Scientist: The binder covers a patch of strands, loops and a helix on acireductone dioxygenase from Nostoc sp.

The target: MATLLLEDGTIESNLDEIVRELAPLGIYLKHYDPGTSILFPHLLTQDALTDKEKCHIVDLHNSVFEFIQQENGYLWCDLLNVHPGSPNLQTLIATYAQYHTHTAPEALYVLAGEMIFGFVKPDGSQVQLLVQSQDYLHIPSGVEHWCSLTASLNFKAVRYFTAADGWVPNYTGTRLNDSLNK

The starting 63-residue minibinder: RFDPEEPSDLVVGALLRVIDFYIAIGSREDARRVIEALLEYAEREGDEENARRARELLEKRFS

Predicted complex (target, then binder):
């Protein structure tokens, strides 16, 4: 289940409340169980996946694609698979850990692991959203965000694209709040 | 785009924000795991300042 942390320390764990809080940004969050987990449980615990295994996992999630396709007009999807042995892991983290936008929407369905996203609300406060297994997140084009992996360094998600280019970051220069633990 | 920070500085910054998140939501065990990940990363990079910072965080909050 997703968890939202507000700048004042308020914690929201109720999906409807999180959606209401993020709605002014046009961000869309759902929780959806496709009923497929028993079909590939060993694949979700593997670090590396072959192209064949990735295709299998994506095919098993056609119901998610059909669901979101009705709402967002996505053209194609792939499987993001991040694990401790991933090549270029440091570069991946560094690329997305500062506020940026995309010219296309960012949409993903989490299969395993977790990721934290940061957003700026209209009042200028910064909030953080943890997404986990069975969470679907949609970030509109032009909405600034950052994201980072957690200590597990594991994240498996189906990504949904409206353009061939993927999600090229356009850095905004917005300053992240200082860490409380410095 | 601009003069971006060093990739290692961006990774450290990201880990520190994840630590803040888990402390704030009361997930003590997850916070400890991220602090340990920061320590391991800083040691691998030869970043003694951030390795020391990670050890201090562990001592301050988990000793």
């Amino acid at each position: 289940m997703a968890t939202l942390l507000l700048e004042d320390g308020t914690i929201e764990s109720n999906l409807d409340e999180i959606v209401r809080e993020l709605a002014p940004l046009g961000i869309y969050l759902k929780h959806y169980d496709p009923g497929t987990s028993i079909l590939f449980p060993h694949l979700l615990t593997q670090d590396a996946l072959t192209d064949k295994e990735k295709c299998h996992i994506v095919d098993l999630h056609n119901s998610v694609f059909e669901f979101i396709q009705q709402e967002n007009g996505y053209l194609w999807c792939d499987l993001l698979n991040v694990h401790p042995g991933s090549p270029n892991l440091q570069t991946l983290i560094a690329t997305y850990a500062q506020y940026h936008t995309h010219t296309a929407p960012e949409a993903l369905y989490v299969l395993a692991g977790e990721m934290i996203f940061g957003f700026v609300k209209p009042d200028g406060s910064q909030v953080q959203l943890l997404v986990q297994s069975q969470d679907y997140l949609h970030i509109p084009s032009g909405v600034e965000h950052w994201c980072s992996l957690t200590a597990s360094l594991n994240f498996k998600a189906v990504r949904y694209f409206t353009a061939a280019d993927g999600w090229v970051p356009n850095y905004t220069g917005t300053r992240l709040n200082d860490s409380l633990n410095k | 785009r601009f003069d971006p920070e060093e990739p290692s500085d961006l990774v450290v910054g990201a880990l520190l924000r994840v630590i803040d998140f888990y402390i704030a939501i009361g997930s003590r065990e997850d916070a400890r795991r991220v602090i340990e990940a920061l320590l391991e990363y800083a040691e691998r990079e030869g970043d003694e300042e951030n390795a020391r910072r990670a050890r201090e965080l562990l001592e301050k909050r988990f000793s």

Colleague: The binder's first helix makes most of the contacts. Every structure and outcome here is computed, with no affinity measured. Each step is compared with the template, the best design so far.

Scientist: Take A24L. The binder's A24 rests against target L5.

Colleague: The modelled interface deteriorates sharply. Leucine only grazes target L5 and I11, the binder shifts, and its D20 loses target S179. Leucine's shape may fit poorly here.

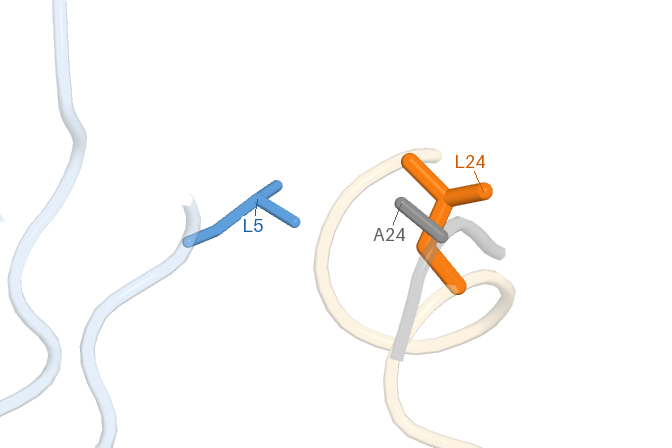
A24L near target L5, with old side chains gray, new ones orange and target residues blue. In every panel, a dashed line is a polar contact in that particular model; some don't hold up in repeat predictions, and the text doesn't count them.

Scientist: And F2W, A24I, I25V and R33K? F2 has no steady partner, A24 meets target L5, I25 meets T3 and I11, and R33 brushes A151.

Colleague: The modelled interface holds level, so the template stays. I24 reaches target L5 and L180, while V25 keeps only I11. Position 24 can evidently take more bulk, at least in this combination.

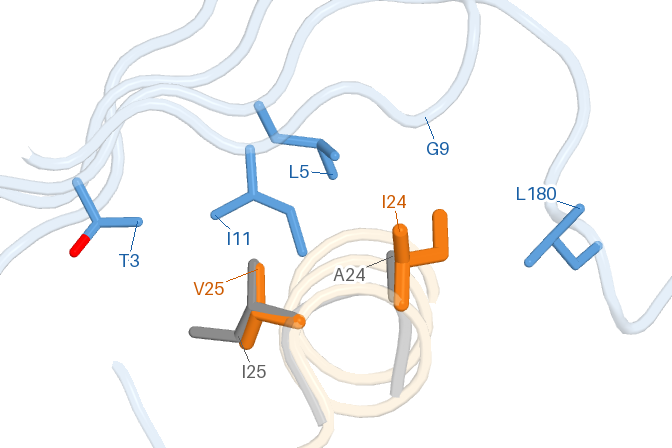
A24I and I25V with target T3, L5, I11 and L180.

Scientist: What about L16Y? L16 lightly touches target S179 and N181.

Colleague: It is predicted to diminish binding. Tyrosine finds no steady partner, and the binder's D20 and L57 lose target N181, suggesting the ring disturbs that stretch.

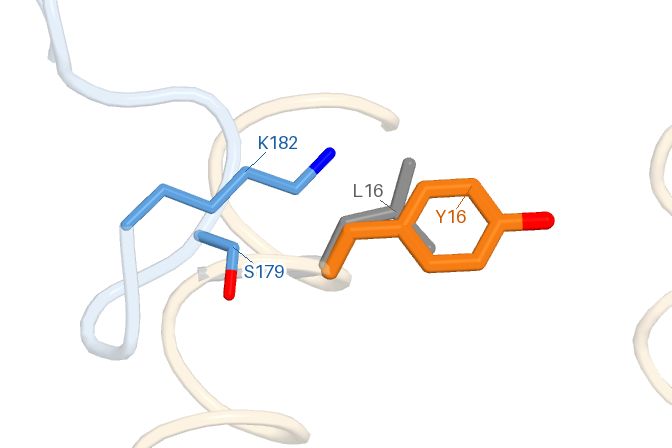
L16Y with target S179 and K182.

Scientist: Now L10D, F21I, V34F and R61S. L10 contacts target A94 and Q98; F21 contacts T3, L5, I116, Q128 and L130; V34 meets A151; and R61 hydrogen-bonds to N181.

Colleague: The set is computed to be highly unfavorable. No reliable placement emerges. Charging L10 and shrinking F21 could both spoil hydrophobic packing, but neither is isolated.

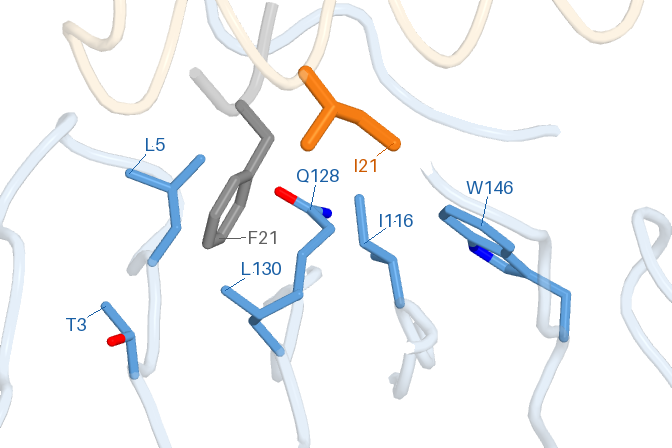
F21I with target L5, I116, Q128 and L130.

Scientist: R17Q? R17 lies against target W146 and L176.

Colleague: The modelled interface improves, making this the template. Glutamine keeps both contacts and hydrogen-bonds to the backbone of target N177. A shorter, neutral polar group may suit this partly hydrophobic spot.

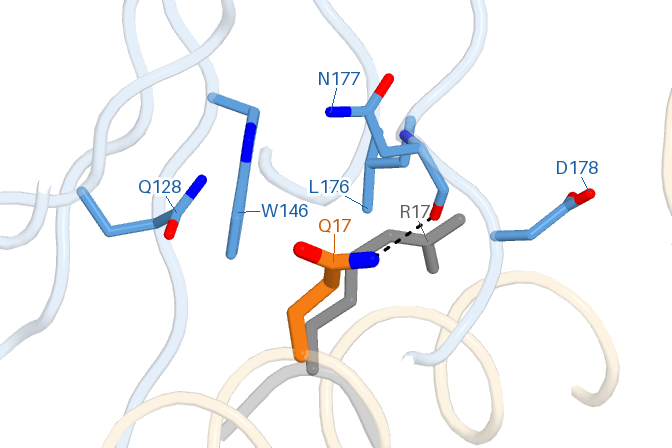
R17Q with target W146, L176 and N177.

Scientist: Consider P7L, G13L, A24R and I25V. P7 skims target Q90 and A94, G13 skims L176, A24 contacts L5, and I25 contacts I11.

Colleague: Together they are predicted to boost binding, and all carry forward. L7 settles against target Q90, L13 against L176, and V25 against L5 and I11. R24 keeps L5 and hydrogen-bonds to the backbone of L6 and E7. Binder F2 also gains target A94 and T95. Fuller packing and arginine's long polar reach probably help, though the credit can't be divided.

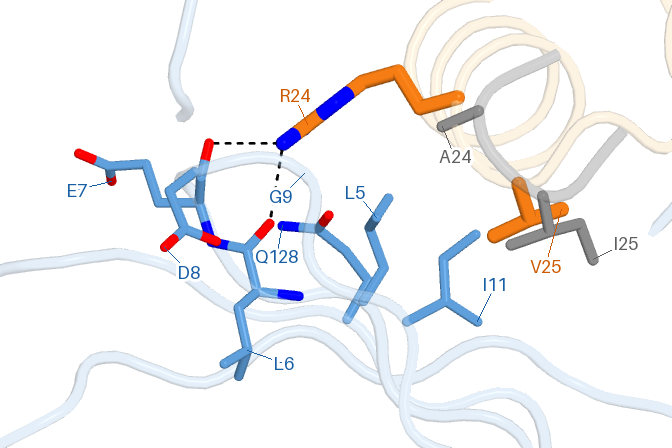
A24R and I25V with target L5, L6, E7 and I11.

Scientist: What does L10G do? L10 sits against target A94 and Q98.

Colleague: This change alone is predicted to destabilize the complex greatly. Glycine merely brushes target A97 and Q98. It likely leaves a gap, and its flexibility may weaken the binder's helix.

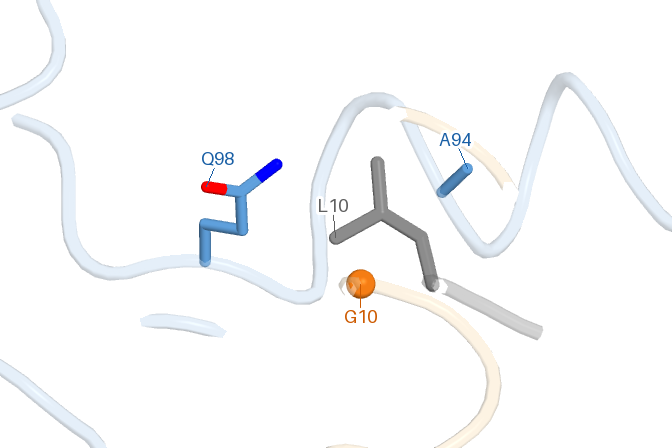
L10G with target A94 and Q98.

Scientist: Suppose L10G comes with F2Y. Both old residues touch target A94, with F2 also on T95 and L10 on Q98.

Colleague: The pair underperforms badly in silico. Y2 only skims target T91, and G10 again makes little contact. Glycine could explain the loss, leaving tyrosine's effect uncertain.

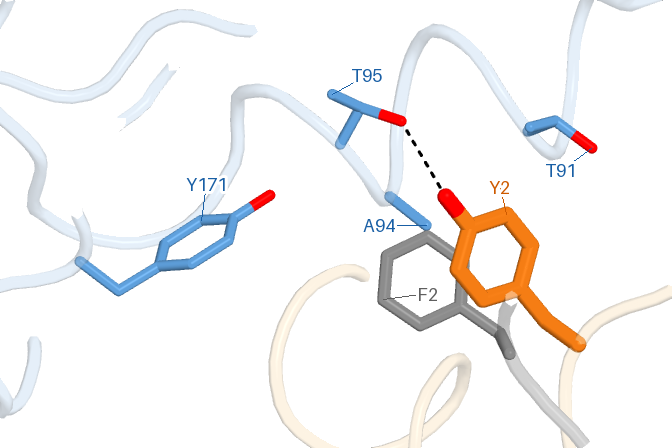
F2Y with target T91, A94 and T95.

Scientist: How about L10Y and L13F? L10 covers target A94 and Q98, and L13 covers L176.

Colleague: That is computed to be unfavorable. Both rings keep those partners, so the contacts don't explain it.

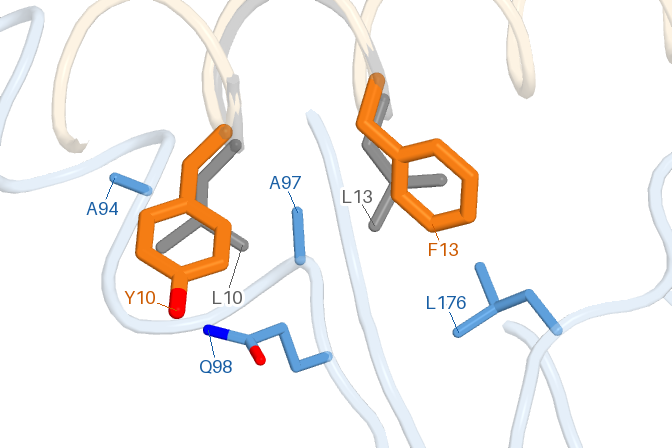
L10Y and L13F with target A94, Q98 and L176.

Scientist: Take L10G, A14S, L16Y and Q17L together. L10 meets target A94 and Q98; A14 grazes I93, A97 and S148; L16 meets L180; and Q17 meets W146 and L176.

Colleague: The modelled interface deteriorates severely. S14 hydrogen-bonds to target S148 and L17 keeps its partners, but G10 and Y16 make only glancing contact. L10G and L16Y each lost ground alone, so they may mask the others' effects.

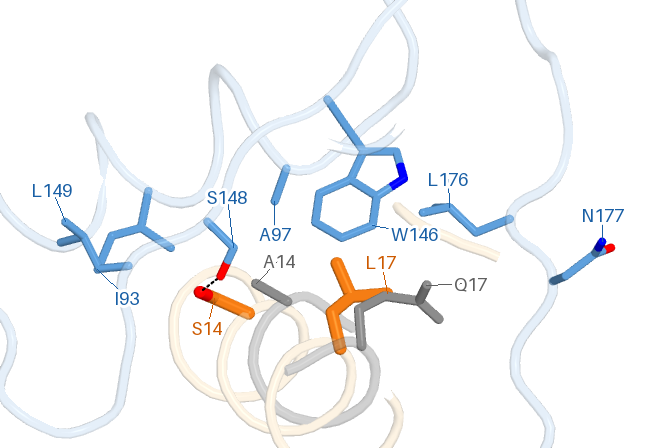
Q17L and A14S with target W146, S148 and L176.

Scientist: And F2S, L13E, V18A and R24K? F2 touches target A94 and T95, L13 touches L176, V18 touches I116 and T150, and R24 touches L5 while bonding to the L6 and E7 backbone.

Colleague: They are predicted to diminish binding greatly. S2 and E13 have no stable partners, A18 scarcely reaches target I116, and K24 keeps L5 without the hydrogen bonds. The losses probably add up.

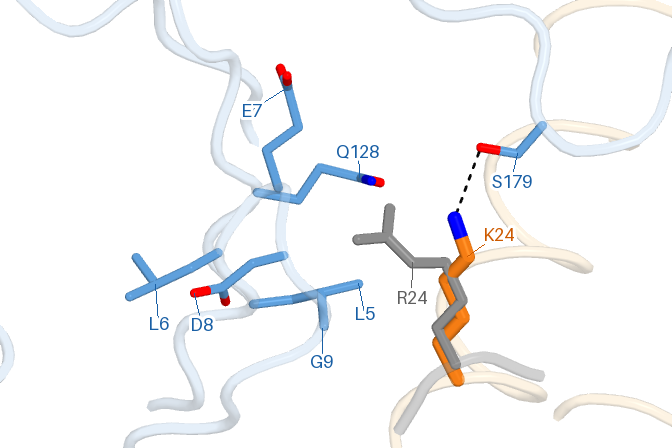
R24K with target L5, L6 and E7.

Scientist: L7V? L7 leans on target Q90.

Colleague: Predicted binding is essentially unchanged, and the template keeps leucine. Valine contacts target Q90 and A94, so either aliphatic side chain seems adequate.

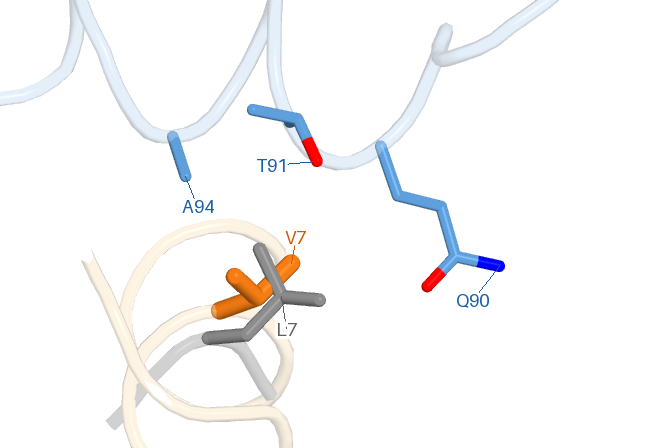
L7V with target Q90 and A94.

Scientist: What of L10V with A14V? L10 contacts target A94 and Q98, while A14 just reaches I93, A97 and S148.

Colleague: This underperforms by a wide margin in silico. V10 retains its partners and V14 presses against target A97 and W146, but binder R24 loses its bond to target L6. Valine branches close to the backbone, which may strain the helix or crowd position 14.

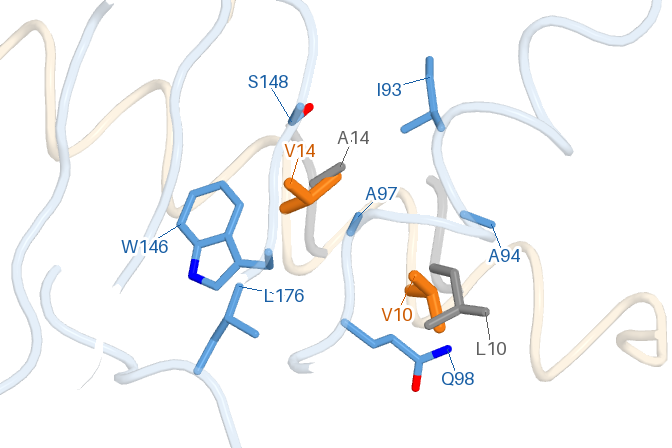
L10V and A14V with target A94, A97, Q98 and W146.

Scientist: Then L10Q and F21Y. L10 meets target A94 and Q98, and F21 nestles among L5, I116, Q128 and L130.

Colleague: These are predicted to destabilize the complex considerably. Both keep their partners and add hydrogen bonds, Q10 to target Q98 and Y21 to the T3 backbone. Those bonds may not repay the cost of pulling polar groups out of water.

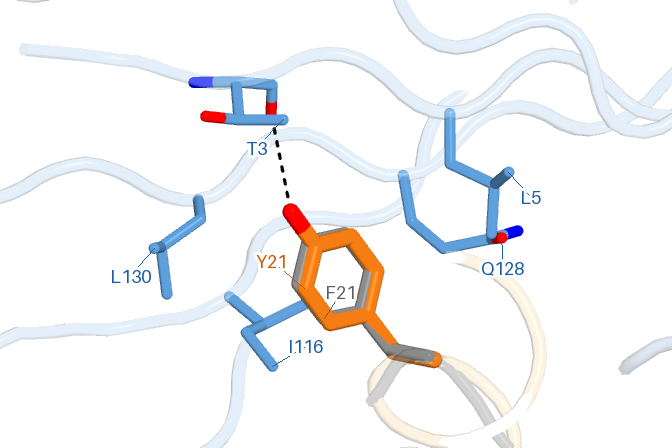
F21Y with target T3, L5, I116 and L130.

Scientist: Consider Q17K, F21L, R33Y and Y41I. Q17 touches target W146 and L176; F21 touches L5, I116, Q128 and L130; R33 brushes A151; and Y41 lies against Q90, hydrogen-bonding to it.

Colleague: The combination is computed to be very unfavorable. K17 bonds to target N177 and S179, and Y33 settles against A151, but L21 loses Q128 and I41 loses Q90. Removing the rings at 21 and 41 plausibly outweighs the gains.

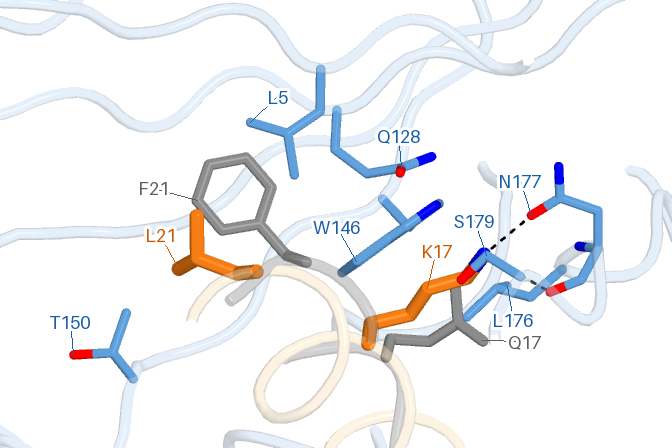
Q17K and F21L with target L5, Q128, N177 and S179.

Scientist: And A14S with Y22F? A14 skims target I93, A97 and S148, and Y22 rests on T150.

Colleague: The pair outperforms the template in silico and replaces it. S14 hydrogen-bonds to target S148, while F22 keeps T150 and adds I116. Serine offers a polar partner with little bulk, and dropping tyrosine's hydroxyl may suit the hydrophobic I116. Either change could be responsible.

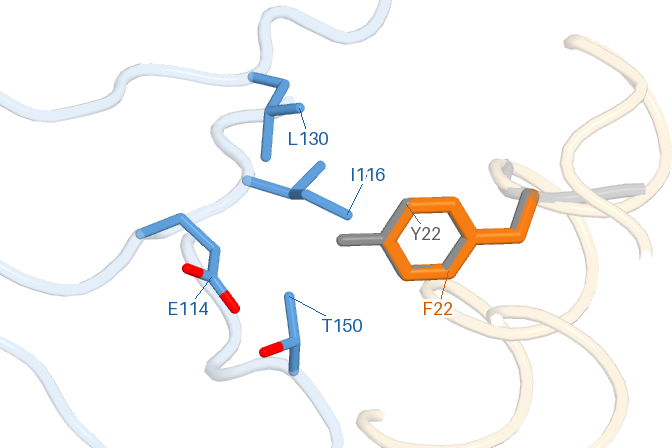
Y22F with target I116 and T150.

Scientist: Which design comes out best overall?

Colleague: That one, carrying P7L, G13L, A14S, R17Q, Y22F, A24R and I25V. It far outperforms the start in silico, and its interface is predicted with confidence.

Its sequence: RFDPEELSDLVVLSLLQVIDFFIRVGSREDARRVIEALLEYAEREGDEENARRARELLEKRFS

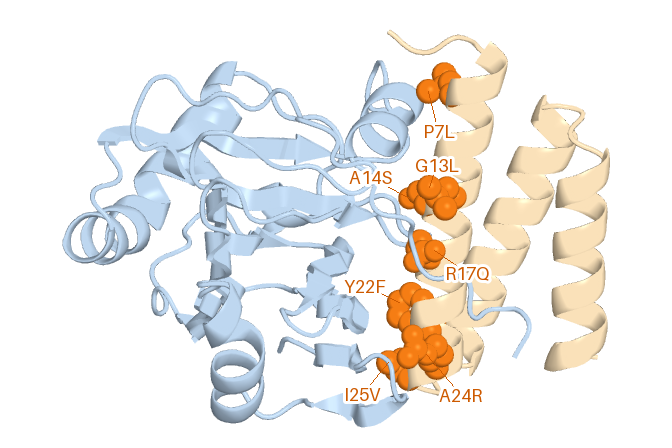
The final complex, with the target pale blue, the binder pale orange and side chains that differ from the start as orange spheres.

Scientist: So what does this target want from a binder?

Colleague: The predictions favor a helix with a well-fitted hydrophobic face. L10 belongs against target A94 and Q98, and F21 among L5, I116, Q128 and L130. Every variant replacing either fares worse, though only L10G is isolated. Binder V18 and F22 cover target I116 and T150, L13 covers L176, and V25 covers L5 and I11. Position 7 accepts leucine or valine.

Around that face, the predictions favor well-placed polar groups: neutral Q17 by target W146 and L176, small S14 at S148, D20 at S179, R24 reaching the L6 and E7 backbone, and Y41 at Q90. Only Q17's benefit is shown alone. They disfavor glycine at 10, tyrosine at 16, leucine at 24 and, less certainly, adding polarity at 10 or 21, even when it brings new hydrogen bonds.